# Antibody recognition of a GVQW3-like protein

Target, Protein GVQW3-like from Ecdysozoa: MDKIEHRAVIKYLNLKGLTPKAIHEDMSATLGESAPSYATVKNWVAEFKRGRETIQDEARSGRPSTAPLINSKKKL

Starting antibody Fv: VH: DVQLQESGPSLVKPSQTLSLTCSVTGDSISTDIWSWIRKFPGNRLEYMGYVLDGNVPYYNPSLKSRISITRDTSKNQYYLDLNSVTTEDTATYYCANDDLEYWGQGTLVTVSA VL: DIVLTQSPATLSVTPGNSVSLSCRASQSVGSFLHWYQQKSHESPRLLIKAASERASGIPSRFSGSGSGTDFTLSINSVETEDFGMYFCQQSYKNNSTFGGGTKLEIK

Computed backbone of the complex, before any changes:
Amino acid sequence: MDKIEHRAVIKYLNLKGLTPKAIHEDMSATLGESAPSYATVKNWVAEFKRGRETIQDEARSGRPSTAPLINSKKKL
Amino acid sequence: DVQLQESGPSLVKPSQTLSLTCSVTGDSISTDIWSWIRKFPGNRLEYMGYVLDGNVPYYNPSLKSRISITRDTSKNQYYLDLNSVTTEDTATYYCANDDLEYWGQGTLVTVSA
Amino acid sequence: DIVLTQSPATLSVTPGNSVSLSCRASQSVGSFLHWYQQKSHESPRLLIKAASERASGIPSRFSGSGSGTDFTLSINSVETEDFGMYFCQQSYKNNSTFGGGTKLEIK
């Protein structure tokens, strides 16, 4: 399970009202060594509680900096 | 070892704001979840809420937005503000870490005219 | 809210005997059920985390069992320092809740 998939699971479980600790232990029981760290779970819970809706990495798009800003207003 | 210590007034008048400070030593508050709990007369415990990274809180719905939990990482302190108190808010207030493994000594706050 | 019901409310025991304390949750909390001891004028002390894991420094006479909705704290061969209040707490949901407590007292 990659980082984006981890974030989706964290987002869902946070909406269900689970504590960050319960989210982390649930994911660890299922994913074992590939589970996100507790620190990662806490950070993403904070982001989602603060109102972040996206799970994507914005800093790693790979697009040229001189490209037109055609998609600059996209939101997921 | 982590140590927590509550401080603030022991007597608050009805309708005022109860304000408490938790001072933390032995760990940084910037990377963890920090909680407030209170114990009423008669041994009933109530989880009040927590603050996590970026001053993002969770609050017990029973406190009806009267509560604010914030932190100041430069002082390694976090805070409880409880607005519009009544005598039913008389309790011993505890700060505690994420797993409720480390607790402060508790501070009794009496709400009385 | 997840209601935790502890029984009995008071348990009288002669030192040296063993006891079991019950905590029942109104809905499943998985293994996210923890046990605390609180003596007079002291802060709560974590005894058992995650239903069955003894906290650091807790004597082996304390043990926990259960999952879901039905949990037990067992104290084998009660000692005089064990008398006091015992609380369960669930940390499955953000609105964490405590049980009403069991008072363990000398018979």

All structures and changes in binding described here were predicted by computer, and none was measured in the laboratory. Antibody residues are marked HC (heavy chain) or LC (light chain) and numbered sequentially along each chain. Unmarked residues belong to the target.

## The site

The site comprised a short loop, G17–T19, and helical surfaces bearing P20, K21, A22, E25, Y38, K42, A46, K49 and R50. In the starting model, CDR-L3 hydrogen-bonded along the loop, while LC F32 rested on K21, A22 and E25. HC D32 formed a salt bridge with K42, HC D98 hydrogen-bonded to Y38, and CDR-H2 lay against A46, K49 and R50. Each mutant was made from, and compared with, the best design so far, called the template.

## CDR-H2 and the light-chain loops

The first mutant, HC G54P with LC G30S, gave a predicted gain and became the template. Glycine had only grazed R50, whereas proline packed against it and may also have stiffened CDR-H2. LC position 30 made no lasting contact with either residue. Proline offered the more visible explanation, but the changes were not tested separately.

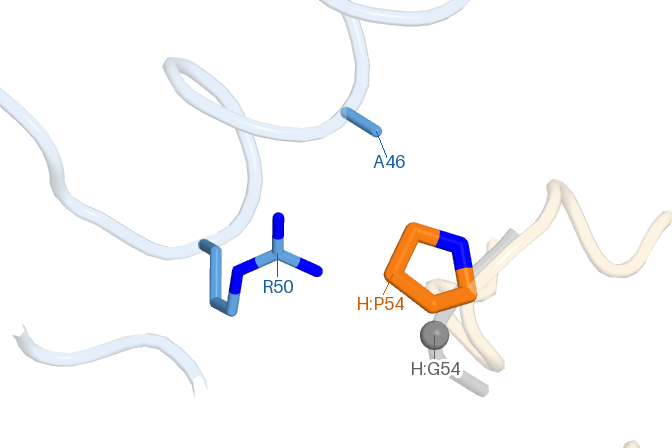
HC G54P near A46 and R50, with the old binder laid onto the new pose, the old side chain gray, the new one orange and the target blue. In every panel, a dashed line is a polar contact in that particular model; the text goes by what most predictions agree on, which may be fewer bonds.

LC S91T was expected to hurt badly. The backbone hydrogen bond to T19 survived, so the contacts did not explain the result. The added methyl group may have crowded the base of CDR-L3.

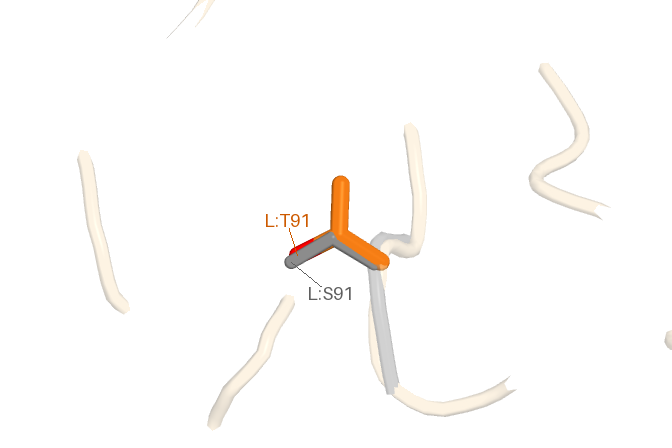
LC S91T in close-up, with no target residue near enough to be drawn.

HC Y59I with LC F32T was computed to be strongly unfavorable. Threonine hydrogen-bonded to E25 but gave up the ring's packing across K21, A22 and E25, probably a poor trade. Elsewhere, LC N94 lost its bond to the L18 backbone and HC D98 gained packing on Y38. HC position 59 had no steady target contact before or after.

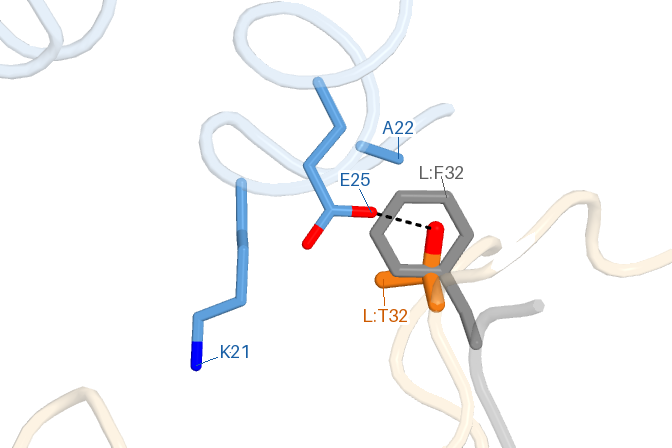
LC F32T beside K21, A22 and E25.

## CDR-H3 and CDR-L3

Combining HC D98S with LC Y92R brought a large predicted loss. The aspartate had bonded to Y38, and the tyrosine had covered L18 and A22 while pairing its backbone with T19. The mutant could not be placed reliably, so its contacts were unknown. Removing an acid and adding a base may have suited this lysine-rich site poorly.

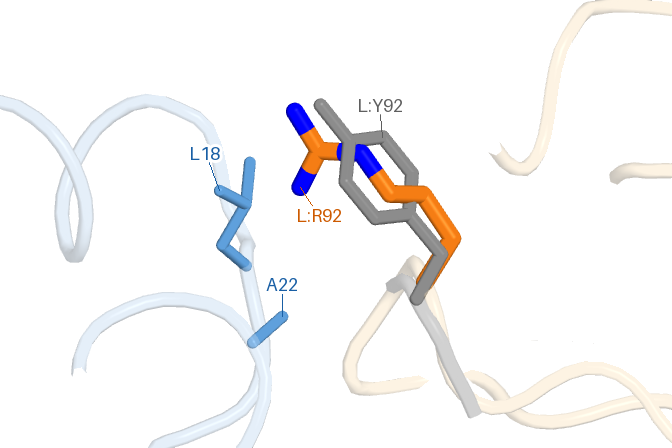
LC Y92R near L18 and A22, with the mutant laid onto the earlier design's pose.

LC K93L/N94E was predicted to be helpful, and both changes were carried forward. Leucine kept the lysine's packing on L18, though not on G17, without its positive charge. Glutamate gave up the asparagine's side-chain bonds to the loop but retained the backbone bond to G17, packed on L18 and T19, and formed a salt bridge with K49. Together they plausibly improved the charge match.

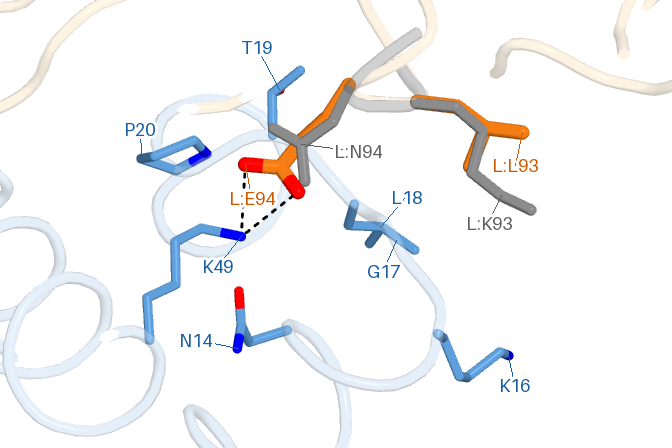
LC K93L/N94E with the G17–T19 loop and nearby N14, K16, P20 and K49.

HC D98I with LC Y92D was expected to hurt severely, and the model gave no dependable pose. Isoleucine could not reproduce the side-chain bond to Y38, and aspartate was an unlikely substitute for a ring lying on nonpolar L18 and A22. Either change could have been responsible.

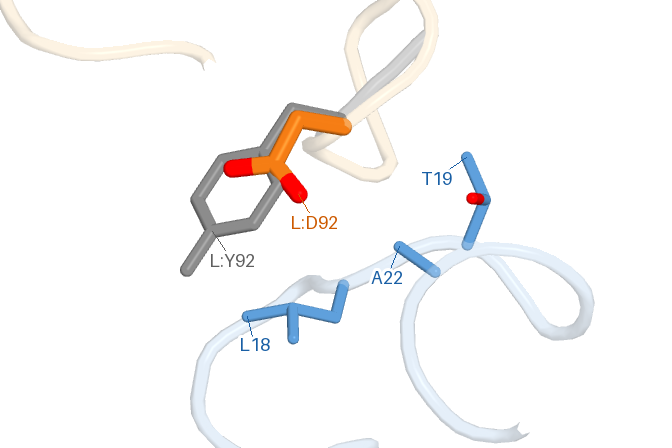
LC Y92D near L18, T19 and A22, with the mutant laid onto the earlier design's pose.

## Around K21 and K42

HC L52D with LC F32L was predicted to be harmless but offered no advantage, so the template stayed. Leucine covered the same target residues as the phenylalanine, while aspartate abandoned the packing of HC L52 on K42 and A46. The pose shifted: HC T31 and HC I33 lost their hold around K42 and P20, and LC S30 and LC S31 gained hydrogen bonds to E25. These effects may have cancelled.

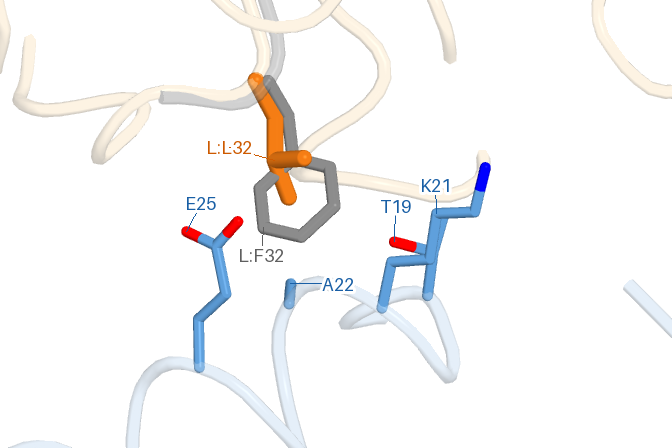
LC F32L near T19, K21, A22 and E25, with the old binder laid onto the new pose.

HC D32S/D99E was computed to be neutral and was not kept. Serine only brushed K42, where aspartate had made a salt bridge, and glutamate preserved the bridge from HC position 99 to K21. The K42 bridge thus seemed dispensable, unless the longer acid compensated for its loss.

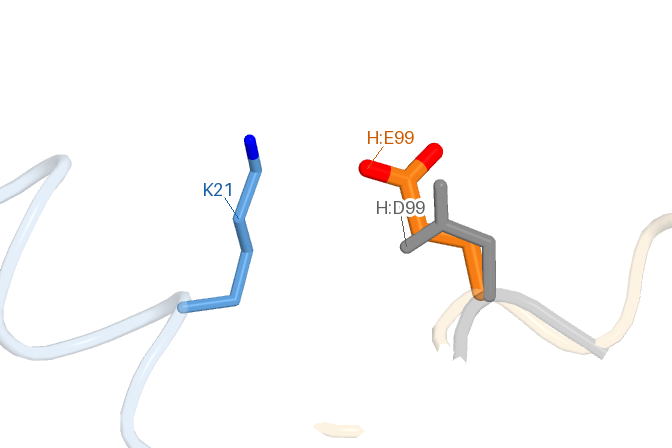
HC D99E beside K21.

For HC L52I with LC L93N, the predicted loss was large. Isoleucine still packed on K42 and A46, but asparagine made only glancing contact with the loop, where leucine had packed on L18. That loss of packing was the likelier cause, although the different branching of isoleucine could also have mattered.

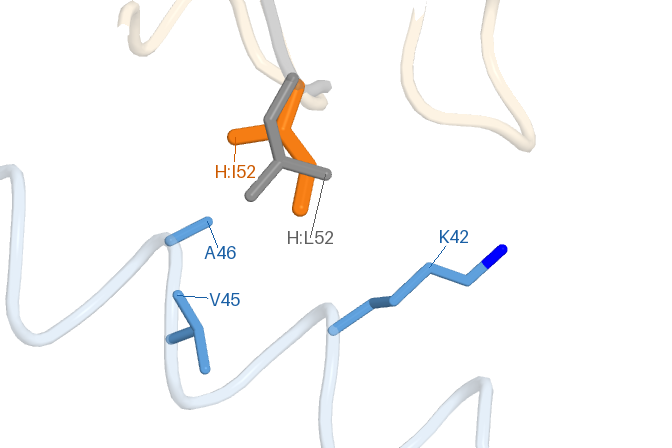
HC L52I against K42, V45 and A46.

## The G17–T19 loop and CDR-H2

LC S91F was predicted to be very harmful. The ring added packing on T19 and the backbone bond persisted, but HC T31 and HC I33 lost contact with K42, and LC E94 with L18. Taken with the threonine mutant, this suggested little room for anything larger than serine.

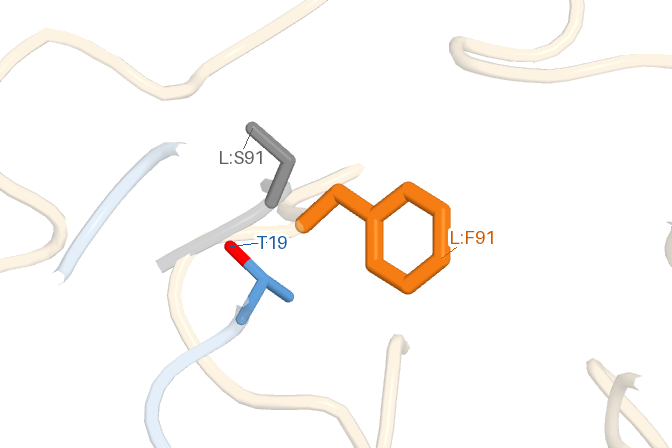
LC S91F beside T19.

LC Y92P/E94L was computed to be highly unfavorable, with no trustworthy placement on the target. Proline lacks the backbone NH and conformational freedom that pairing with T19 may have required, and leucine could not replace the salt bridge to K49.

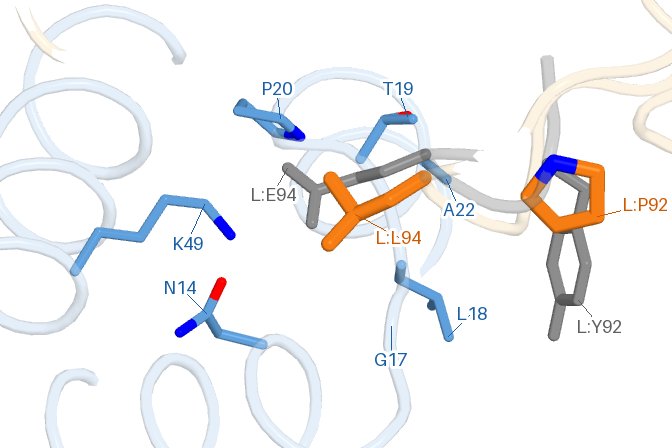
LC Y92P/E94L with the G17–T19 loop and nearby N14, P20, A22 and K49.

HC D53S was expected neither to help nor to hurt, leaving the template unchanged. Both residues merely skimmed A46, consistent with a peripheral position whose charge contributed little.

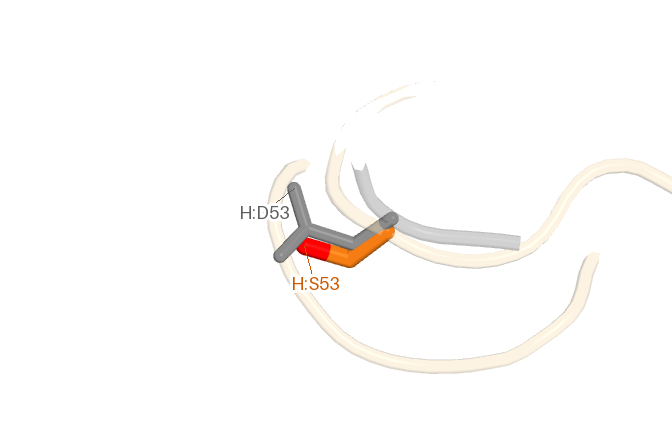
HC D53S in close-up, with no target residue near enough to be drawn.

Pairing HC D53E with LC E94G produced a steep predicted loss. The HC side chain remained marginal, now grazing N43 and R50. Glycine kept the backbone bond to G17 but lost the K49 salt bridge and the packing on L18 and T19. Those losses probably outweighed a new bridge between HC D98 and K21.

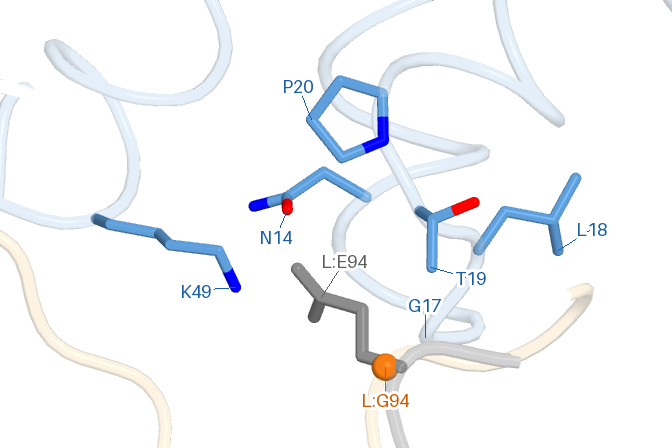
LC E94G with the G17–T19 loop and nearby N14, P20 and K49.

## The surface from L18 to Y38

HC I33W with LC F32Y was expected to hurt greatly. Tryptophan packed on P20 and K21 instead of P20 and K42, while tyrosine gained a hydrogen bond to E25 but left K21. Hydrogen bonds from HC T31 to K42, HC D98 to Y38 and LC S91 to T19 disappeared, suggesting that the added bulk disturbed the fit.

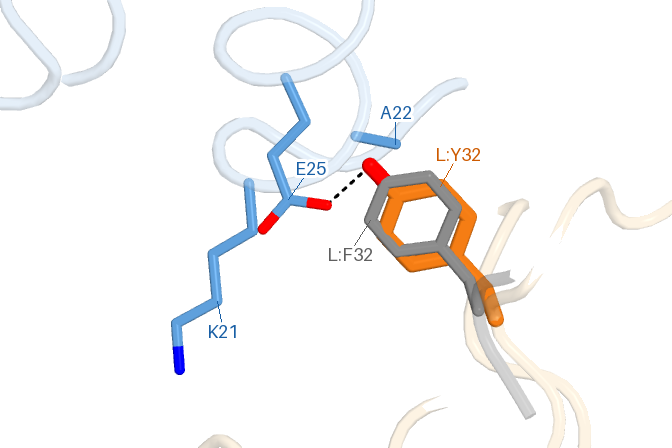
LC F32Y beside K21, A22 and E25.

HC Y59F/D98N was computed to be unfavorable. HC position 59 again stayed clear of the target, and asparagine retained the bond to Y38, but HC D32 lost its bridge to K42. Removing a negative charge near K21 was a plausible cause, though not an isolated one.

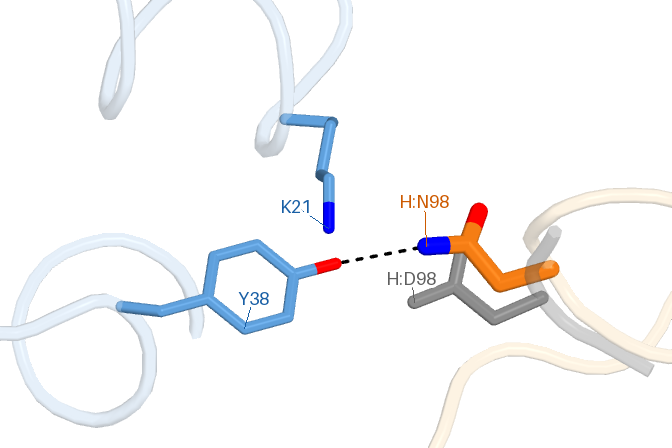
HC D98N near K21 and Y38.

On its own, LC Y92S gave a large predicted loss. The backbone pairing with T19 remained, but packing on L18 and A22 vanished, and LC F32 lost contact with K21. The tyrosine side chain therefore appeared to contribute something that backbone bonding could not replace.

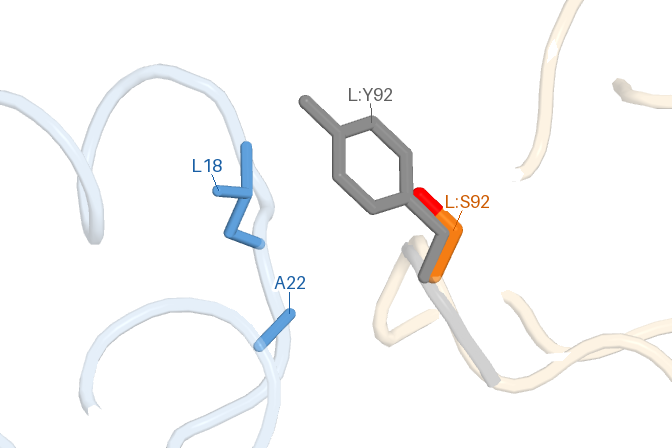
LC Y92S near L18 and A22.

HC D98E was expected to help, and it entered the template. Glutamate kept the charge and the hydrogen bond to Y38, and added packing on both Y38 and K21. One extra methylene apparently gave the side chain enough reach to lie against them.

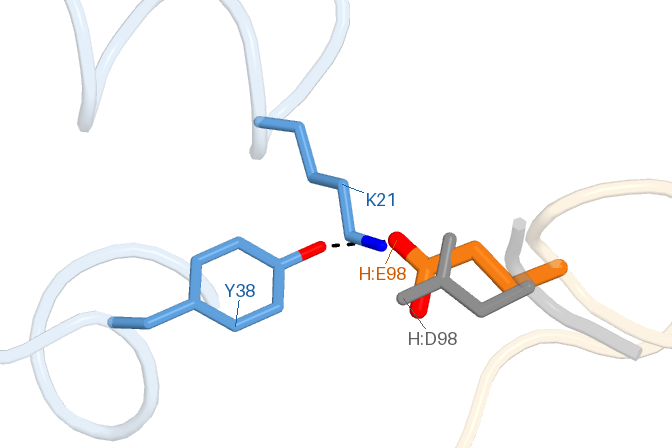
HC D98E against K21 and Y38.

HC D32E with LC Y92S was predicted to be harmful. Glutamate maintained the salt bridge to K42, while serine again kept the T19 backbone bond without covering L18 and A22. The loss was milder than for LC Y92S alone, but the template had also changed, so HC D32E could not be credited.

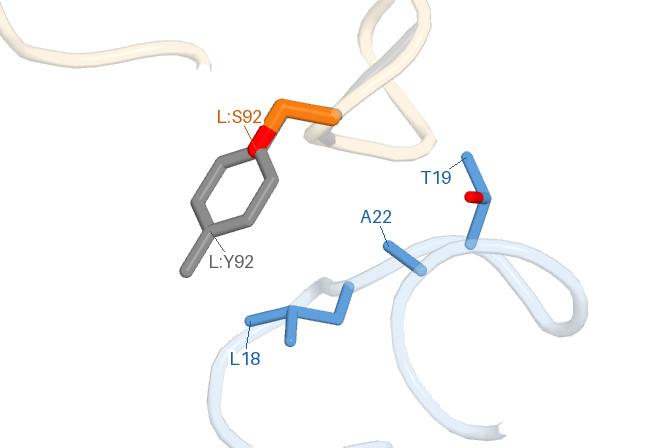
LC Y92S near L18, T19 and A22.

## What the target wants

The best design carried HC G54P/D98E and LC G30S/K93L/N94E. It showed a large predicted gain over the start, with a confidently modelled interface.

Final Fv: VH: DVQLQESGPSLVKPSQTLSLTCSVTGDSISTDIWSWIRKFPGNRLEYMGYVLDPNVPYYNPSLKSRISITRDTSKNQYYLDLNSVTTEDTATYYCANEDLEYWGQGTLVTVSA VL: DIVLTQSPATLSVTPGNSVSLSCRASQSVSSFLHWYQQKSHESPRLLIKAASERASGIPSRFSGSGSGTDFTLSINSVETEDFGMYFCQQSYLENSTFGGGTKLEIK

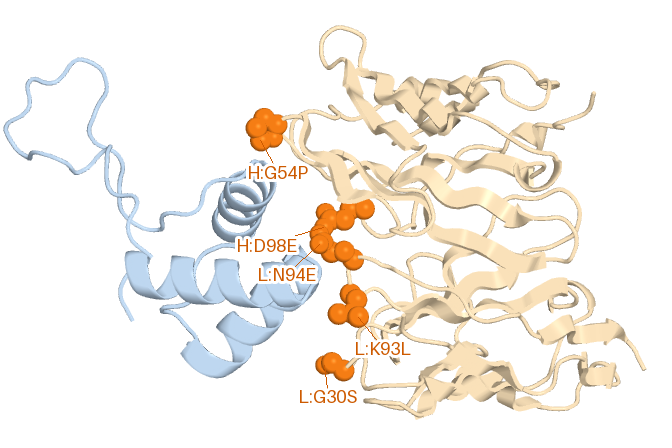
The final complex, with the target pale blue, the binder pale orange and side chains that differ from the start as orange spheres.

The predictions favored a CDR-L3 that paired its backbone with G17 and T19 and also covered the loop with side chains. That meant a small serine at LC 91, tyrosine at LC 92 over L18 and A22, leucine at LC 93 on L18, and glutamate at LC 94 reaching K49. Beside them, LC 32 suited a nonpolar residue, phenylalanine or possibly leucine, spanning K21, A22 and E25.

On the heavy chain, they favored glutamate at HC 98 against Y38 and K21. The best design also had an acid at HC 99 for K21, isoleucine at HC 33 on P20, and HC L52, HC P54 and HC V56 along the helix from K42 to R50. HC 53, and perhaps HC 32, tolerated serine.

The predictions argued against enlarging LC 91 or removing the ring at LC 92. Less certainly, because these changes came in pairs, they disfavored losing the acid at HC 98 or LC 94, adding bulk at HC 33, and trading nonpolar packing for a short polar side chain at LC 32 or LC 93.